# A nanobody against a tail fiber assembly protein

The target was a tail fiber assembly protein from Enterobacterales, possibly a single domain of it: MEILNVKNPQFTAAGGIDCEVLTSMGWLPFTAVEDDCESHGRELYHELLAGTWGDVAEYIPPVITAEKLTAQAEATKQRLMLAAEGQIAPLSRAVKFGMATAEEVSQLEAWERYTVLLNRVDCTNPEWPELP

The starting binder was a 121-residue nanobody: QVQLVESGGGLVQAGGSLRLSCAASGYTFDNYFSGWFRQAPGKEREGVAAMSGSNGRTLYADSVKGRFTISRDKGKNTVYLQMDSLKPEDTATYYCAAQEIGNSRYGFDQWGQGTQVTVSS

A model of the two together, with the target as the first chain:
Amino acid sequence: MEILNVKNPQFTAAGGIDCEVLTSMGWLPFTAVEDDCESHGRELYHELLAGTWGDVAEYIPPVITAEKLTAQAEATKQRLMLAAEGQIAPLSRAVKFGMATAEEVSQLEAWERYTVLLNRVDCTNPEWPELP
Amino acid sequence: QVQLVESGGGLVQAGGSLRLSCAASGYTFDNYFSGWFRQAPGKEREGVAAMSGSNGRTLYADSVKGRFTISRDKGKNTVYLQMDSLKPEDTATYYCAAQEIGNSRYGFDQWGQGTQVTVSS
């Protein structure tokens, strides 16, 4: 492929360089990588690193919003609450029927205390209680 | 095998709109550039619009900027070209194309069969 011009180079997360290349069919998108299967691709990668086509812009990571972080924390809280309730249910039945060992009574109390703390977690700034 | 099938072409009055679709199979969308090209009788094939599958960046020919929009639906593995404010000079066969990212074998190397767009005055 004959490359007539190159513009807008920018690093990718993986270390390649995105750009736009001018060809006989017009401007086309291109990602230059060191191990391209074609020699012209490998040559372009090194030309871009050397600054031949201008400064390569830095990689810009995707923006993670506070809303997305809060939603992730809410999902975690729900998952942990469901797991805790699964531990509590059989222990609670053992106590109800007078069949619980001292260890089971102690474990039930620990899990119940954990769910109280977990329910109070502020998902905008989460601090997770320790598992029993 | 990569396969690309265009649809949505037709006859439209100047100033009108059309939406072209390109159904893709045989590849992961994130690993490819997708593009729309066109060729009018007696002219060379030219790039119209392109999109990177990896980051969604778009590129348009100057002659269509502000009038055409490339988009995609990952769930349907389909690329679209919304063409608004059509002009008689937009009359051409439109081709969907794909190119694997990081594998620069002569630019776009996967092509559809083409769909005709005719814009009458």

Residues are numbered sequentially along each chain, without an antibody numbering scheme. All structures and binding effects described here were computed, and none was measured.

The site centered on the target's strand from W27 to T31, flanked by the strand carrying D18 and E20 and by a loop, D35 to E38, leading into a helix at H40. The nanobody began with CDR1 against the central strand, CDR2 reaching across to D18 and E20, and CDR3 extending toward the loop and helix. Its framework met target M25 and L28. Each round tested a mutation on the parent, the best design up to that point.

## Round 1: R57->Y

The R57->Y variant was built from the starting design and was predicted to be the weaker binder. In the parent, R57 of CDR2 formed a salt bridge with target D18. Tyrosine has no positive charge to pair with that carboxylate, which may explain why the variant had no reliable pose. The parent was kept.

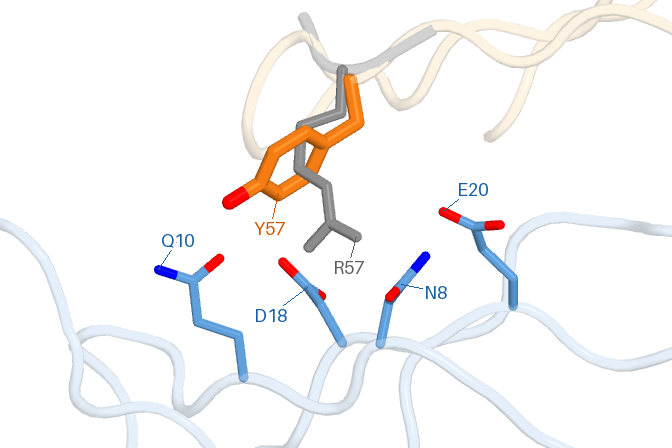
R57->Y laid onto the parent's pose near target N8, Q10, D18 and E20, with the old side chain gray, the new one orange and target residues blue. Here and below, any dashes link polar atoms that lie close in one sampled model; the text follows the consensus of the predictions, so the two can differ.

## Round 2: F108->D

F108->D probably made a worse binder, according to the prediction. The CDR3 phenylalanine had rested against target L28 and P29, and its replacement left the docking uncertain. A short, charged side chain is likely a poor cover for such a nonpolar patch.

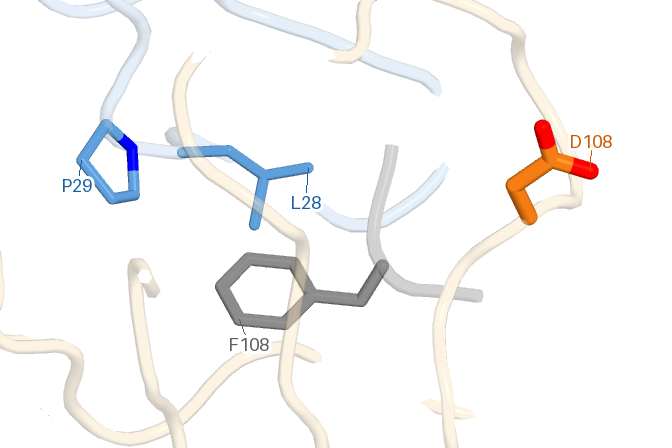
F108->D laid onto the parent's pose beside target L28 and P29.

## Round 3: R105->M

There was reason to expect that R105->M would weaken binding. R105, in CDR3, had lain against target E38, and the methionine variant could not be placed with confidence. Although the original contact was packing rather than a salt bridge, a positive charge may have suited this acidic loop.

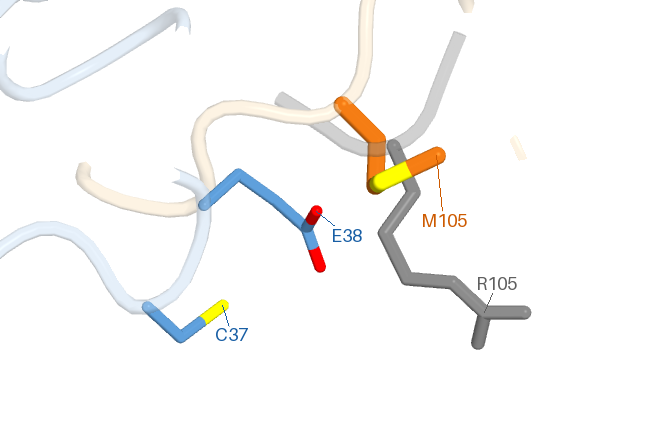
R105->M beside target C37 and E38.

## Round 4: Y106->S

With Y106->S, the parent was predicted to remain the better binder. This CDR3 tyrosine had no persistent contact with the target, yet the serine variant lacked a dependable pose. The contacts did not explain this, though the ring may have supported the loop's shape.

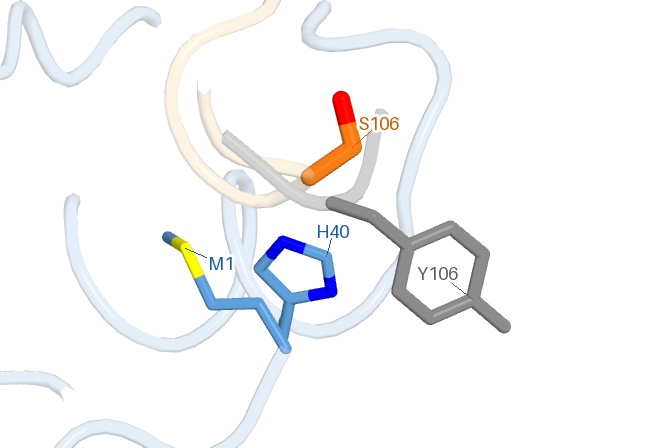
Y106->S laid onto the parent's pose, with target M1 and H40.

## Round 5: I101->Y

The I101->Y variant was modelled as binding less well than its parent. I101 of CDR3 had packed against target T31, whereas no convincing arrangement emerged for tyrosine. The longer, rigid ring may have been hard to fit where a compact branched side chain had sat.

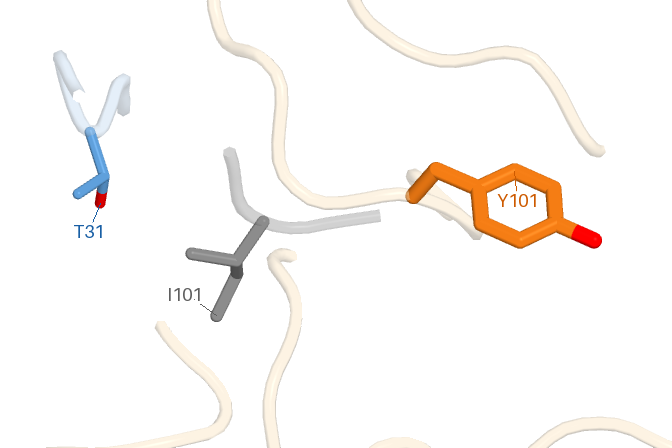
I101->Y laid onto the parent's pose next to target T31.

## Round 6: F33->D

The prediction for F33->D was a probable drop in binding. F33 of CDR1 had covered target P29 and F30, and with aspartate the complex had no well-defined pose. One plausible cause was the cost of burying a negative charge against the central strand. The starting design remained the parent.

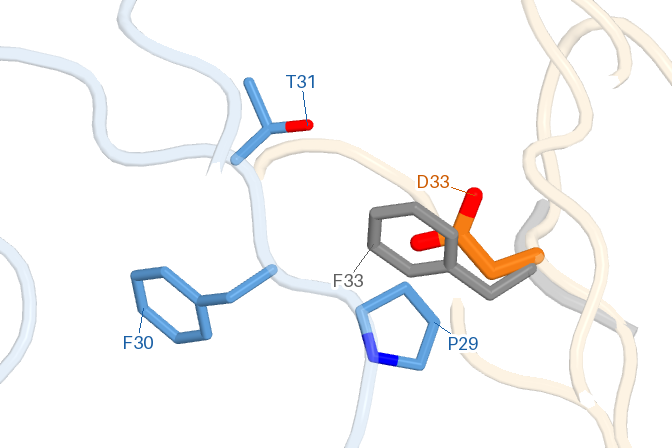
F33->D laid onto the parent's pose by target P29, F30 and T31.

## Round 7: S52->F

S52->F was expected to make binding far stronger. The CDR2 serine had made no lasting contact, but phenylalanine packed against target D18, C19 and P29, apparently filling unused space between the strands.

Its CDR2 neighbors gained contacts too. S54 settled against target T12 and hydrogen-bonded to D18, while N55 hydrogen-bonded to the backbone of target I60. The ring therefore seemed to help seat the whole loop. This variant became the parent.

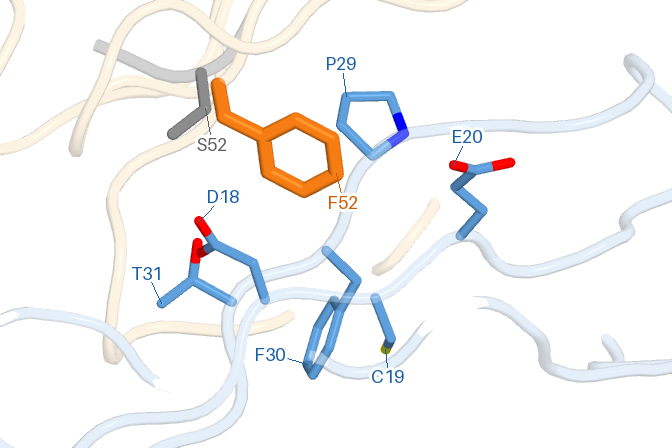
S52->F, with the old binder laid onto the new pose, among target D18, C19, E20, P29, F30 and T31.

## Round 8: Q99->T

Given Q99->T, the new parent was still predicted to bind better. Neither side chain at this CDR3 position touched the target consistently. The losses appeared in CDR2, where S54 left target T12 and N55 lost both its hydrogen bond to I60 and its packing against P62. The effect was presumably indirect, by a route the contacts did not reveal.

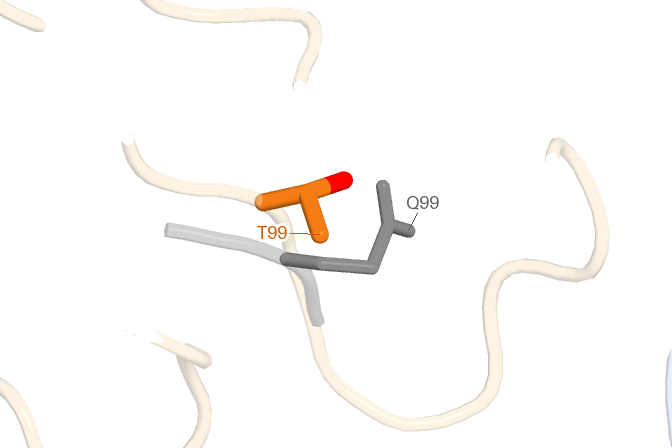
Q99->T, with no target residue close enough to be drawn.

## Round 9: F52->Y

The F52->Y variant came out as a far weaker binder in the prediction. The parent's ring sat against target D18, C19 and P29, and adding just a hydroxyl left no trustworthy pose. The space may have lacked either the room or a hydrogen-bonding partner for that group.

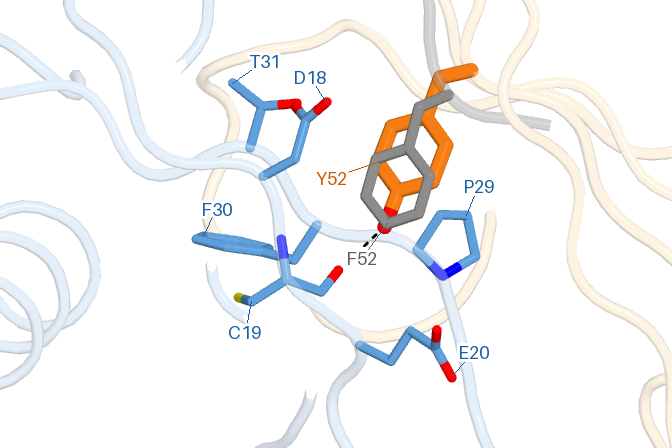
F52->Y with target D18, C19, E20, P29, F30 and T31.

## Round 10: F108->H

F108->H was computed to be a much worse binder. Histidine did not maintain phenylalanine's packing against target L28 and P29, and binder N55 also came away from target I60 and P62. A hydrogen bond gained between binder S104 and target H40 did not compensate. Together with the aspartate result, this suggested that the patch needed a nonpolar partner, and that a smaller polar ring would not do.

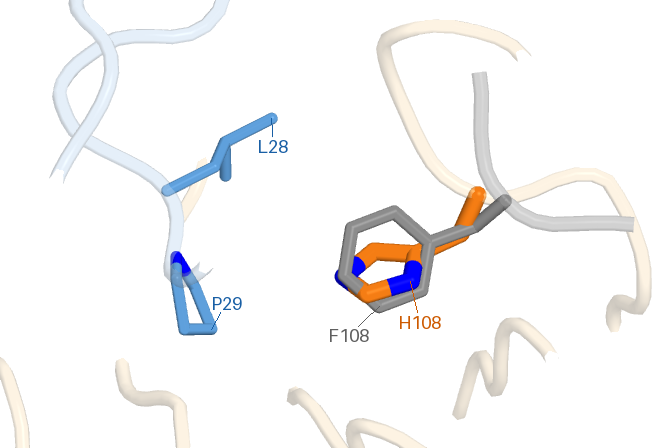
F108->H beside target L28 and P29.

## Round 11: R57->H

Weaker binding was the expectation for R57->H. In this parent, binder R57 formed its salt bridge with target E20 and hydrogen-bonded to Q10 and the backbone of N8. Histidine, shorter and mostly uncharged, held none of these, and the contacts of binder S54 with T12 and of N55 with I60 and P62 also disappeared. Arginine probably helped tether CDR2.

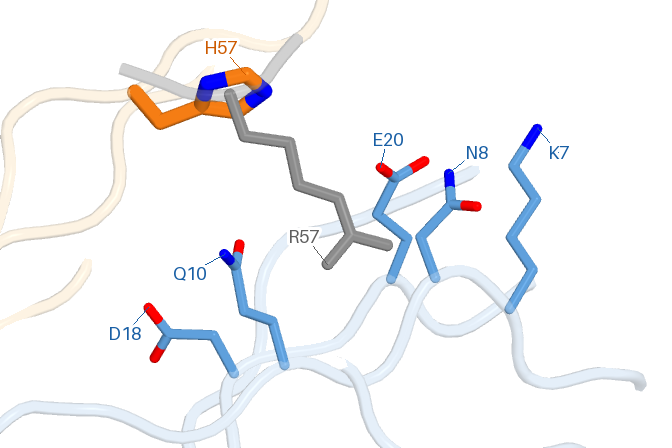
R57->H near target K7, N8, Q10, D18 and E20.

## Round 12: F52->L

With F52->L, the parent was predicted to stay far ahead. Leucine kept the position nonpolar, but the packing against target D18, C19 and P29 gave way to an uncertain pose. Hydrophobicity alone was apparently not enough without the ring's broad, flat face.

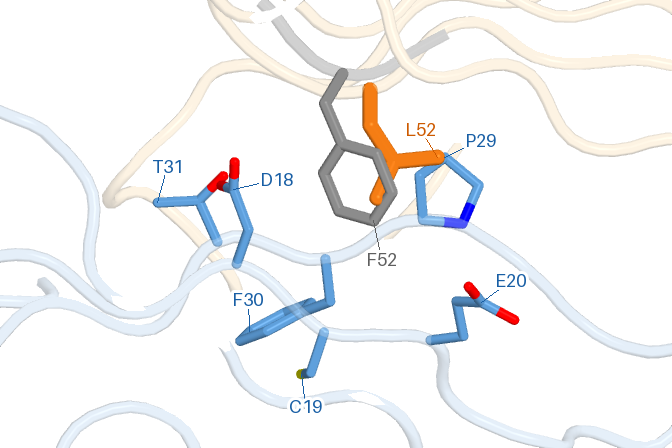
F52->L with target D18, C19, E20, P29, F30 and T31.

## Round 13: R57->L

The R57->L variant was modelled as by far the weaker binder. Leucine could supply neither arginine's hydrogen bonds to target N8 and Q10 nor its salt bridge to E20, and no credible pose was found. As with tyrosine and histidine, the likely shortfall was a long side chain with a positive tip.

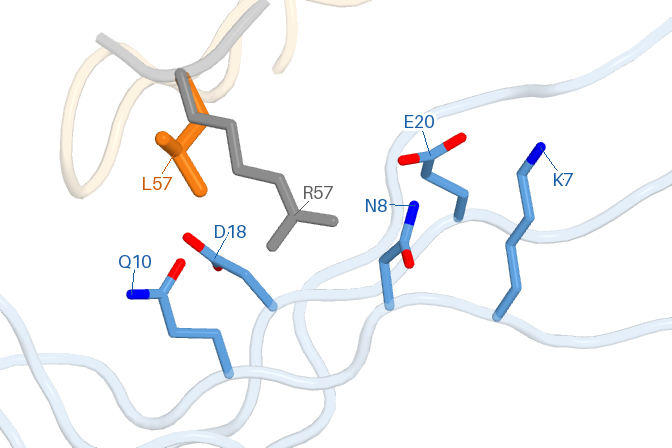
R57->L near target K7, N8, Q10, D18 and E20.

## Round 14: F52->D

F52->D was forecast to bind far worse. It removed the ring from target D18, C19 and P29, and the variant could not be docked reliably. Besides leaving that space underfilled, aspartate would have brought a negative charge close to target D18 and E20, probably adding repulsion.

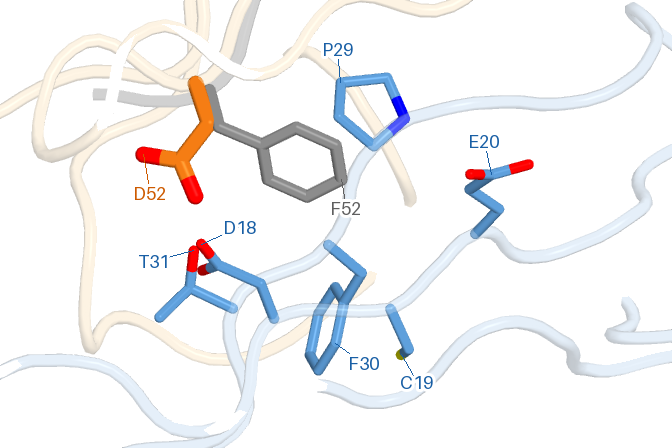
F52->D laid onto the parent's pose, with target D18, C19, E20, P29, F30 and T31.

## Round 15: F52->I

There were grounds to expect much weaker binding from F52->I. Phenylalanine's contacts with target D18, C19 and P29 were again replaced by an unresolved pose. Isoleucine branches close to the backbone and, like leucine, probably could not reproduce the ring's reach and shape. The parent kept F52.

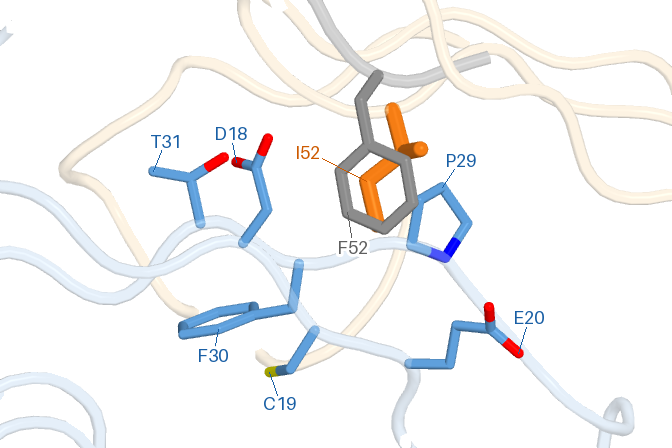
F52->I with target D18, C19, E20, P29, F30 and T31.

## Round 16: F33->N

With F33->N, the parent was predicted to be outperformed by a wide margin. In this parent, the CDR1 phenylalanine packed against target P29, F30 and T31. Asparagine gave up F30, stayed against P29 and formed a hydrogen bond to T31, which may have been worth more than the lost bulk.

The similarly sized aspartate had fared worse in round 6, perhaps because it is charged and cannot donate a hydrogen bond as an amide can. It was tested before F52 was present, however, so the comparison was imperfect. F33->N was carried forward.

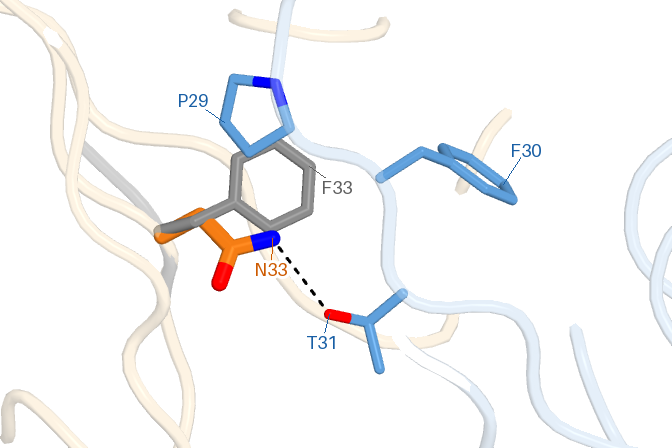
F33->N beside target P29, F30 and T31.

## The final design: F33->N/S52->F

The best design overall carried F33->N/S52->F: QVQLVESGGGLVQAGGSLRLSCAASGYTFDNYNSGWFRQAPGKEREGVAAMFGSNGRTLYADSVKGRFTISRDKGKNTVYLQMDSLKPEDTATYYCAAQEIGNSRYGFDQWGQGTQVTVSS

It was predicted to bind far better than the starting nanobody, although its modelled interface was only moderately confident.

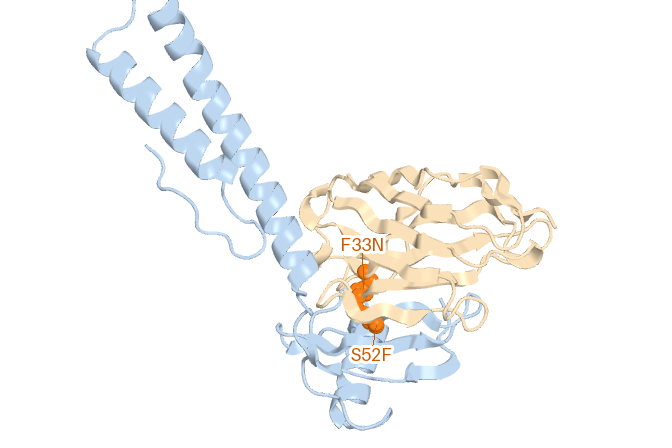
The whole final complex, with the target pale blue, the binder pale orange and the side chains that differ from the start as orange spheres.

## What this target wants from a binder

The predictions favored nonpolar cover over the central strand, with well-placed polar groups around it. Binder position 52 did best with phenylalanine against target D18, C19 and P29, and position 108 with phenylalanine over L28 and P29. Position 33 favored a small neutral amide bonding to target T31, while position 57 favored arginine reaching N8, Q10 and E20. In CDR3, the compact I101 and positively charged R105 were each preferred to the one alternative tried.

Other binder residues contributed to the final interface but were never varied. F37, G47, A50 and L59 met the target between M25 and P29, and S54 and N55 secured the edge of CDR2. G102 and S104 hydrogen-bonded to the target's acidic loop, with S104 also reaching H40.

The predictions argued against aspartate at binder positions 33, 52 and 108, tyrosine or branched aliphatic side chains at 52, histidine at 108, and loss of the long, charged side chain at 57. They also favored keeping Q99 and Y106, which seemed to matter despite having no stable contact with the target.